# Editing a minibinder against a HigA family antidote protein

The target is the HigA family addiction module antidote protein from Rhizobium rosettiformans.

Target sequence: MSDFPPVHPGEVLIGDFLKPLGLSQKVLAKALCISQTHISDVVNGRRAISAETALRLSRYFGTTAEFWIGMQATYELELARDHYQHIIDAEVKPCIA

Starting binder sequence: QYSAKALLPNKKPFGLAIKQVLAGEDGPTYRSTLAVSKFILQNFPREDTVEYFTELFKELEFSKEDIRKLKDILVKALPDLKEDVEETFEEVLR

Modelled complex:
């Protein structure tokens, strides 16, 4: 198995929360008081987890909001590293030493 | 205010996901559990990661055999993190 591609936090929402707890996306959307389309977009990686959605998820699941924001930020950084790191290394010189 | 530990996942859902992986799950929970494990191992000091997994395995009553099985799965799936996994789980199993 080669390198592990970046995982959107919506995939984490399904795999580590919904599925182990036996919850559907419909039940989740209703419980969070947001649309099913919003949840579907997050789950399918079309929509980032916003601060508001992170707070709703944290209330419902008993996580921190910071967990969701951290997963989103990690995902975005991993994608950016995969795409831009070599370009940045070539064209940006460190300010310190 | 916020600490690095605030970013760690809630133990019960993640522990249940790990149990599914150990039972042979190879679908979305397998992939997401690997992603959460990678996040924890990459973004937190060794001491915090050891504490987190030790408490998780104790709370959800994992056997040492299960913990070793998870270690082997993570080493195979996340080869870039092999040393981190081995050193962390060596401490957890101590």
């Amino acid at each position: 198995m080669s390198d592990f591609p970046p995982v959107h936090p919506g995939e984490v929402l399904i795999g580590d929360f919904l599925k182990p707890l036996g919850l559907s996306q419909k039940v989740l959307a209703k419980a969070l008081c947001i649309s099913q389309t919003h949840i579907s977009d997050v789950v399918n990686g079309r929509r980032a987890i916003s601060a508001e959605t992170a707070l709703r998820l944290s209330r419902y699941f008993g996580t921190t909001a910071e967990f969701w924001i951290g997963m989103q930020a990690t995902y975005e950084l991993e994608l950016a590293r995969d795409h831009y790191q070599h370009i940045i290394d070539a064209e940006v010189k460190p300010c310190i030493a | 205010q916020y600490s690095a530990k605030a970013l760690l996942p809630n133990k019960k859902p993640f522990g249940l996901a790990i149990k599914q992986v150990l039972a042979g799950e190879d679908g979305p929970t397998y992939r997401s559990t690997l992603a959460v494990s990678k996040f924890i191992l990459q973004n937190f000091p060794r001491e915090d990661t050891v504490e987190y997994f030790t408490e998780l395995f104790k709370e959800l009553e994992f056997s040492k055999e299960d913990i070793r099985k998870l270690k082997d799965i993570l080493v195979k799936a996340l080869p870039d993190l092999k040393e981190d996994v081995e050193e962390t789980f060596e401490e957890v199993l101590r």

All structures and binding outcomes here are computed rather than measured, so experiments could disagree.

## 1. A17S+R31M

Q: The starting binder is the first reference. Its A17, in helix 2, rests against target D16, and its R31, in helix 3, forms a salt bridge with target E11. What does A17S+R31M do?

A: The variant is less likely to bind, by the model, and is dropped. It has no reliable modelled placement, so its contacts are unknown. Uncharged methionine cannot keep the salt bridge, a plausible cost, though serine may also contribute.

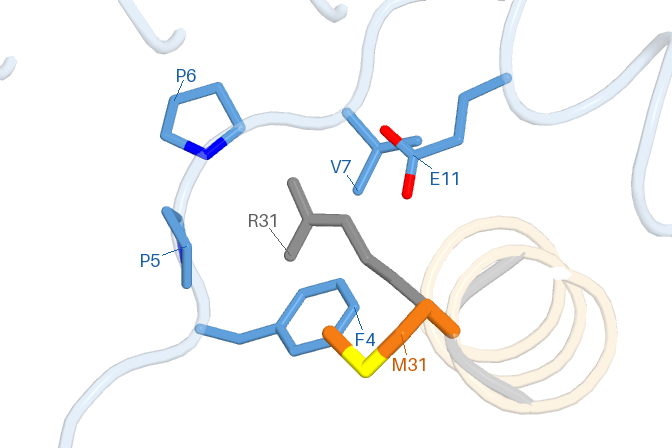
Binder R31M overlaid on the reference pose, with the old side chain gray, the new one orange, and target residues, including P6 and E11, blue. Here and below, any dashes link polar atoms that lie close in one sampled model; only those that persist from model to model count as bonds in the text.

## 2. S32H+A35L

Q: In helix 3, binder S32 lies against target V12 and G15 and hydrogen-bonds to target D16. Binder A35 touches target F4 and V7. How does S32H+A35L fare?

A: The pair is predicted to be deleterious and is discarded. No dependable complex emerges. Both edits enlarge small residues facing the target, so crowding may stop the helix from seating.

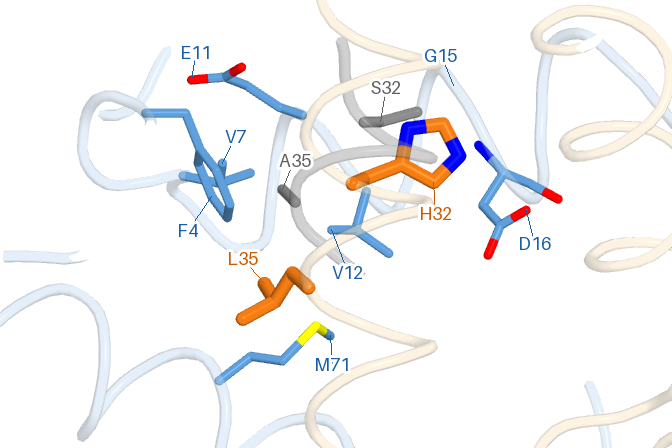
Binder S32H+A35L with target F4, V7, V12, G15 and D16.

## 3. Y2H+P79V

Q: Binder loop residues Y2 and P79 have no consistent contact with the target. What follows from Y2H+P79V?

A: The effect is predicted to be neutral, and the reference stays. Binder H2 finds no steady partner, while the backbone of V79 hydrogen-bonds to target D3. A bond so near the target's chain end may be worth little.

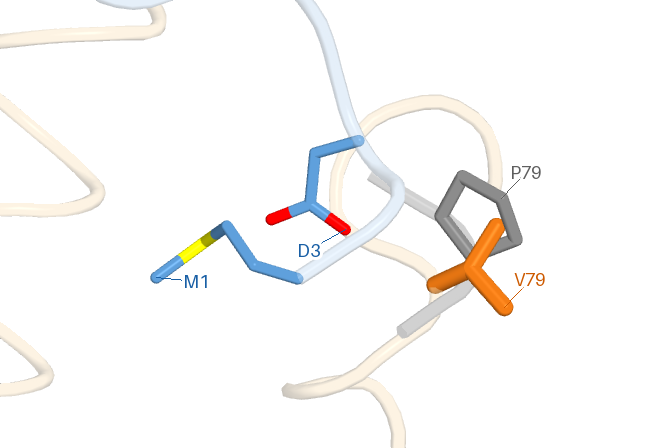
Binder P79V with target M1 and D3.

## 4. N10Q+R31M

Q: Binder loop residue N10 hydrogen-bonds to the backbone of target G62 and touches target T63, while binder R31 pairs with target E11. What happens with N10Q+R31M?

A: By the model, binding becomes less likely, so neither edit is kept. The variant's position is uncertain. A second setback involving R31M suggests that the salt bridge matters, but glutamine's extra length could also spoil the loop's hydrogen bond.

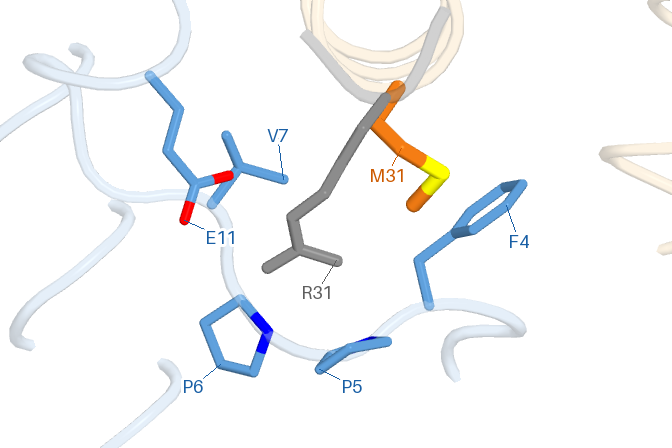
Binder R31M with target F4, P5, P6, V7 and E11.

## 5. K38V+F39V

Q: In helix 3, binder K38 grazes target F4 and E78, and binder F39 lies on target G70 and M71. What is the effect of K38V+F39V?

A: It is predicted to be deleterious, leaving the reference in place. The model cannot settle on an interface. Valine is probably too short to cover the surface that the target glycine leaves open to a ring, and losing lysine's charge may add to the cost.

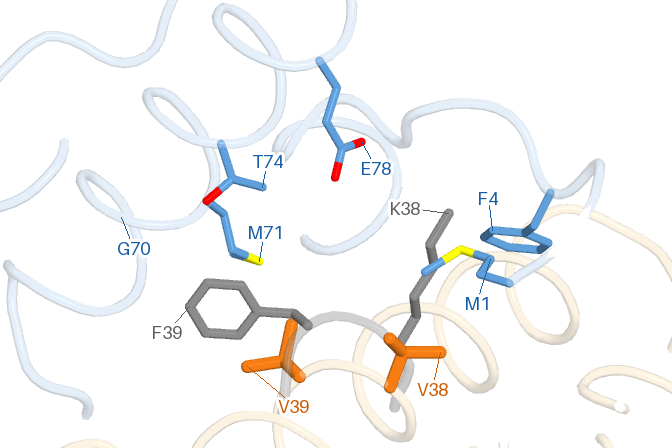
Binder K38V+F39V with target F4, G70, M71 and E78.

## 6. S32Y+L78N

Q: Binder S32 sits against target V12, G15 and D16, and binder loop residue L78 touches target F4. How does S32Y+L78N compare?

A: This variant is less likely to bind, by the model, and is set aside. Its contacts cannot be trusted. Like histidine, tyrosine may be too bulky for serine's site, while polar asparagine is probably a poorer partner than leucine for the target's phenylalanine.

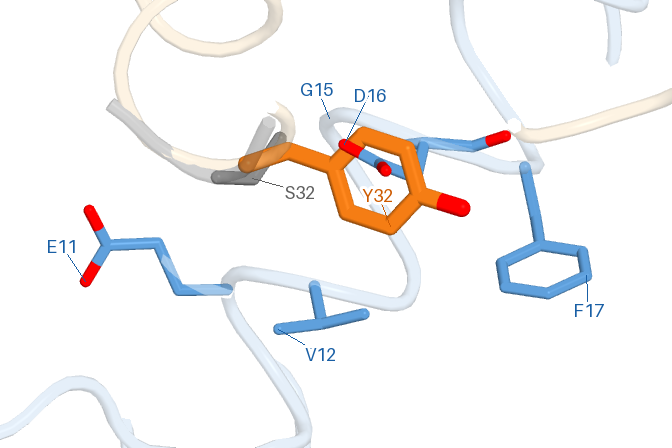
Binder S32Y overlaid on the reference pose, with target V12, G15 and D16.

## 7. A6Q+P13F

Q: The backbone of binder A6, in helix 1, hydrogen-bonds to target T64, and binder P13, in helix 2, touches target F17. What comes of A6Q+P13F?

A: The edits are predicted to be neutral together and are not adopted. Binder Q6 keeps the bond and touches target E66, while binder F13 spans target F17, L21 and F61. However, binder T33 loses its backbone hydrogen bond to target D16, which may offset the added hydrophobic contact.

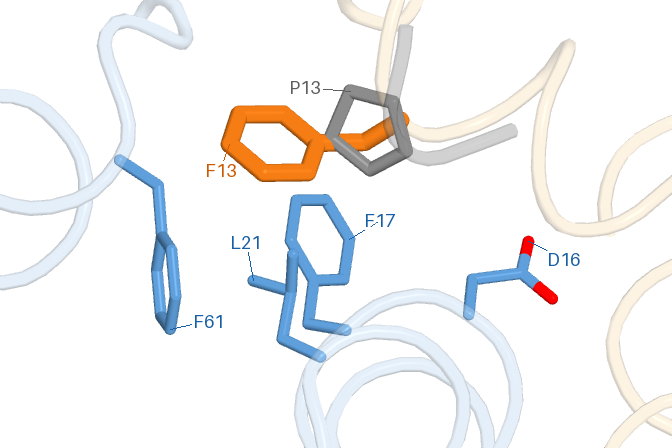
Binder P13F with target D16, F17, L21 and F61.

## 8. A6G+L7F

Q: In helix 1, binder A6 bonds to target T64, and binder L7 leans on target E66. What does A6G+L7F change?

A: Binding is about as likely as before, by the model, so the reference remains. Binder G6 retains the backbone bond, and F7 reaches target E66 and G70. Binder R31 gains a hydrogen bond to the target P6 backbone, and binder K38 settles against target F4. Glycine's tendency to loosen helices might cancel these gains.

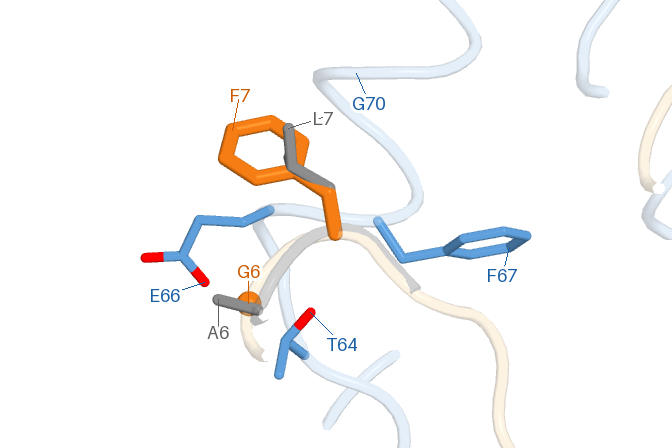
Binder A6G+L7F with target T64, E66, F67 and G70.

## 9. A6S+P45K

Q: Binder A6 has its backbone bond to target T64, while binder loop residue P45 makes no lasting target contact. How does A6S+P45K fare?

A: The variant is far more likely to bind, by the model, and becomes the reference. Binder S6 only brushes target T64, and binder K45 has no steady partner. Binder L7 now hydrogen-bonds to target T64, including backbone to backbone, and touches target F67, which binder P9 releases. This reseating of helix 1 may explain the gain, though neither edit is tested alone.

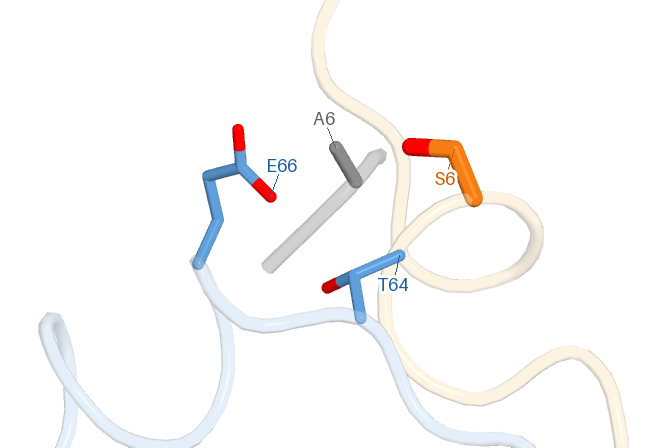
Binder A6S with target T64 and E66.

## 10. F14K+F39W

Q: Binder F14, in helix 2, skims target D16, and binder F39 covers target G70 and M71. What results from F14K+F39W?

A: The combination is predicted to be deleterious and is dropped. Binder K14 forms a salt bridge with target D16. Binder W39 adds contact with target F67 and T74, hydrogen-bonding to the latter. Binder S6, P9 and N10 recover earlier contacts, but L7 loses its hold on target T64 and F67, which may outweigh everything gained.

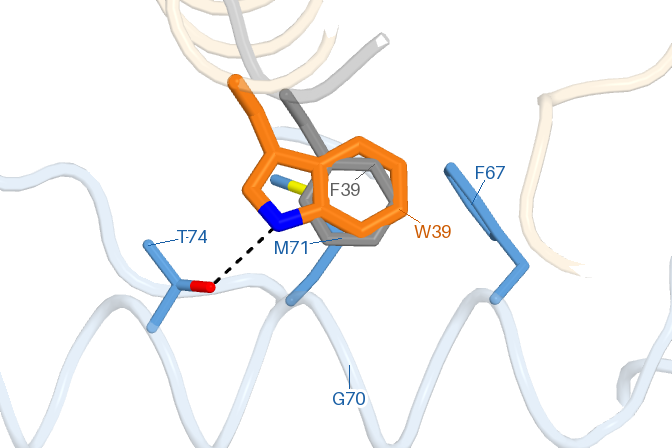
Binder F39W with target F67, G70, M71 and T74.

## 11. N10G+F39Y

Q: In this reference, binder N10 hydrogen-bonds to the target backbone at F61 and G62, and binder F39 rests on target G70 and M71. What about N10G+F39Y?

A: By the model, the variant is far less likely to bind, and it is discarded. Binder G10 merely grazes target T63, while binder Y39 extends to target F67 and T74. Despite gains at binder S6, P9 and S32, L7 again loses target T64 and F67. A larger ring may displace L7, with the lost loop bonds compounding the damage.

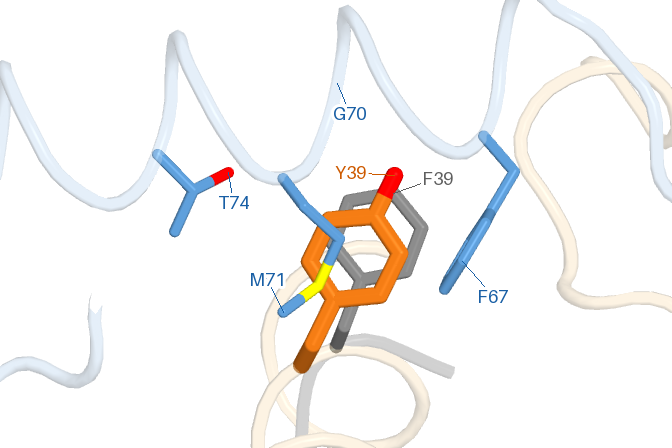
Binder F39Y with target F67, G70, M71 and T74.

## 12. L8S+N10Q

Q: Binder L8 lies against target T63 and F67, in the same loop where binder N10 bonds to target F61 and G62. What does L8S+N10Q do?

A: These edits are predicted to be deleterious, and the reference holds. Binder S8 scarcely reaches target F67, and binder Q10 makes only glancing contacts. Binder L7 again cedes target T64 and F67 to binder S6 and P9. Leucine's nonpolar bulk, asparagine's shorter reach or both may be needed to seat this segment.

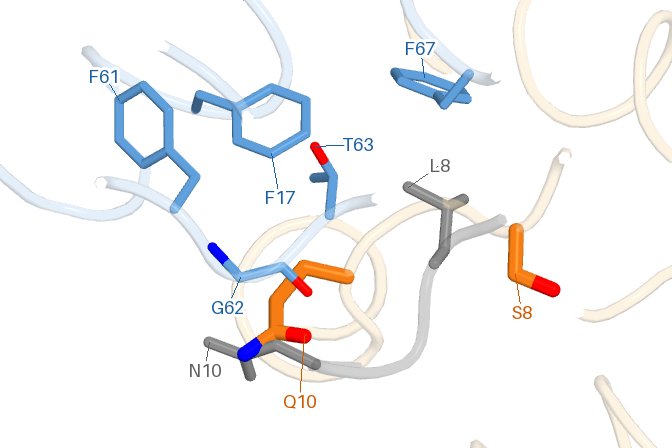
Binder L8S+N10Q with target F17, F61, G62, T63 and F67.

## 13. Q20F+D26N

Q: Binder Q20, in helix 2, lightly touches target K19 and P20, while binder loop residue D26 has no regular partner. How does Q20F+D26N compare?

A: The pair is predicted to be strongly beneficial and gives the new reference. Binder F20 lies against target K19 and P20, while binder N26 stays unengaged. Binder N10 loses its bond to target F61, and binder K38 its contact with target F4. A ring covering proline and lysine's hydrocarbon stem plausibly drives the gain, though removing a negative charge could also help against this acidic target.

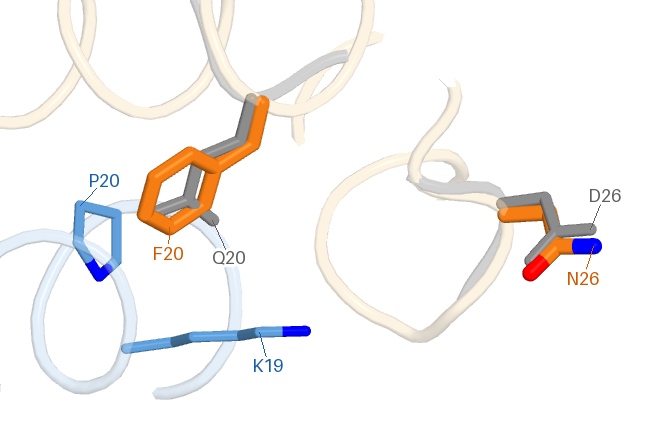
Binder Q20F+D26N with target K19 and P20.

## 14. S6K+A17I

Q: Binder S6 brushes target T64, and binder A17 sits against target D16. What happens with S6K+A17I?

A: Binding is far less likely, by the model, and the edits are left behind. No convincing placement is found. Branched isoleucine may not fit where alanine meets the target, or lysine may disturb the seating of helix 1.

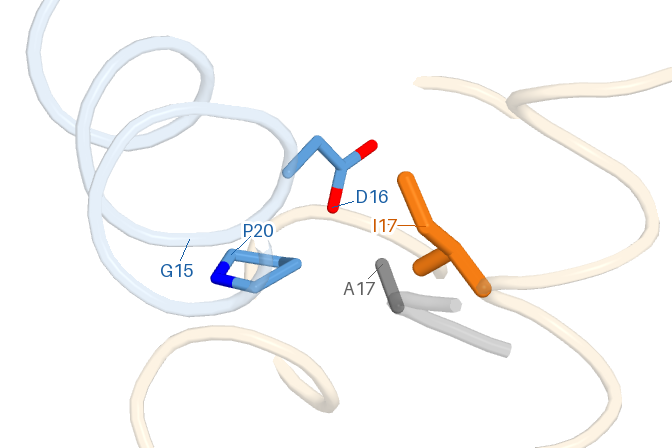
Binder A17I with target G15, D16 and P20.

## 15. Y2N+P9H

Q: Binder Y2 now touches target E66, and binder loop residue P9 lies on target G62 and T63. What is the effect of Y2N+P9H?

A: It is predicted to be beneficial, so this variant becomes the reference. Binder N2 has no steady contact. Binder H9 keeps proline's contacts and adds hydrogen bonds to the target G62 backbone. Elsewhere, binder L7 touches target E66, and binder N10 and R31 bond to the backbones of target F61 and P5, respectively. Unlike proline, histidine can donate hydrogen bonds, a likely advantage, although Y2N may share the credit.

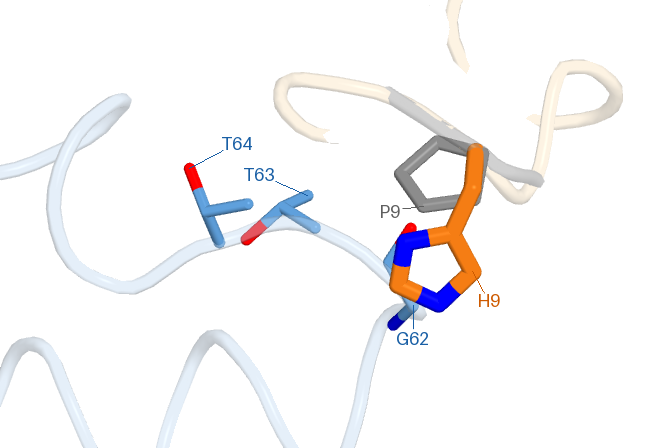
Binder P9H with target G62, T63 and T64.

## 16. P13K+F14Y

Q: In helix 2, binder P13 meets target F17 and L21, and binder F14 rests on target D16. What follows from P13K+F14Y?

A: The change is predicted to be strongly deleterious and is not kept. The modelled complex is too uncertain to read. This hydrophobic patch accommodates proline or phenylalanine, so burying lysine's charge is a likely problem, though tyrosine's added hydroxyl cannot be ruled out.

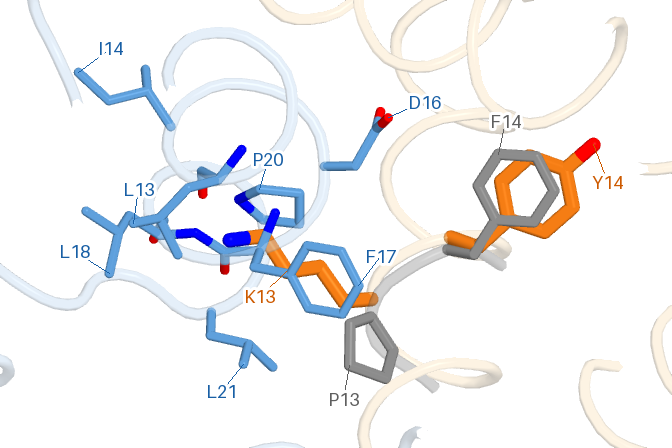
Binder P13K+F14Y overlaid on the reference pose, with target D16, F17 and L21.

## 17. N10F+P28E

Q: Binder N10 bonds to the target backbone at F61 and G62. Binder P28, in helix 3, skims target E11, I14, G15 and K19. How does N10F+P28E fare?

A: The variant is less likely to bind, by the model, and the reference stands. Binder F10 touches target F61 without asparagine's hydrogen bonds. Binder E28 only grazes target I14 and K19, and binder R31 loses its bond to target P5. Nonpolar contact seems a poor substitute for the loop's bonds, though P28E may also cost something.

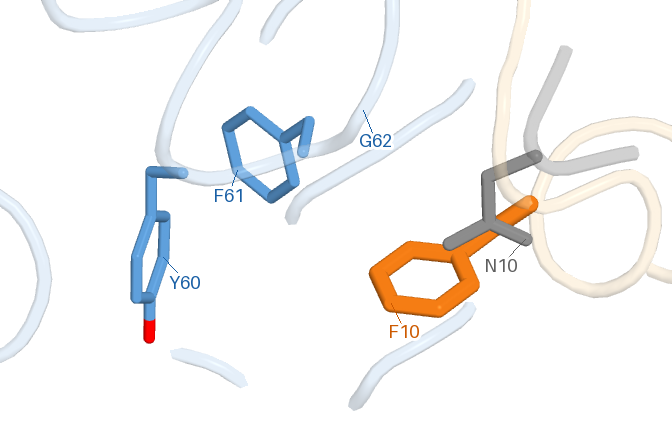
Binder N10F with target Y60, F61 and G62.

## The resulting design

The best design is variant 15, which carries Y2N+A6S+P9H+Q20F+D26N+P45K. By the model, it is far more likely to bind than the starting binder, and its interface is predicted with confidence.

Final binder sequence: QNSAKSLLHNKKPFGLAIKFVLAGENGPTYRSTLAVSKFILQNFKREDTVEYFTELFKELEFSKEDIRKLKDILVKALPDLKEDVEETFEEVLR

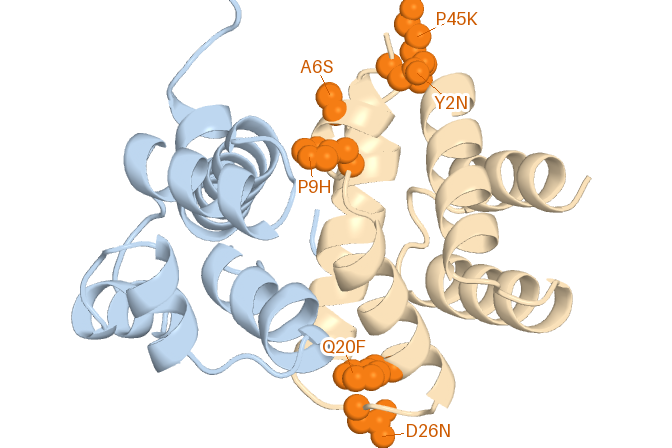
The whole final complex, with the target pale blue, the binder pale orange and side chains that differ from the start as orange spheres.

## What this target wants from a binder

Because the edits come in pairs, preferences at single positions are inferences. The predictions favor a binder whose positions 7 to 10 follow the target backbone from F61 to T64. Leucines at binder 7 and 8 cover target F67, while the binder's L7 backbone, H9 and N10 supply hydrogen bonds. Serine at binder 6 accompanies this arrangement.

In binder helix 2, they favor a nonpolar residue at 13 against target F17 and L21, alanine at 17, and an aromatic ring at 20 over target K19 and P20. In binder helix 3, they favor arginine at 31 for target E11, small residues at 32 and 35, hydrogen bonds from S32 and T33 to target D16, and phenylalanine at 39 over target F67, G70 and M71.

They argue against bulk at binder 17, 32 and 35, charge at 13, and replacing N10 or F39. Extra contacts appear not to pay when they come at the expense of hydrogen bonds to the target's backbone.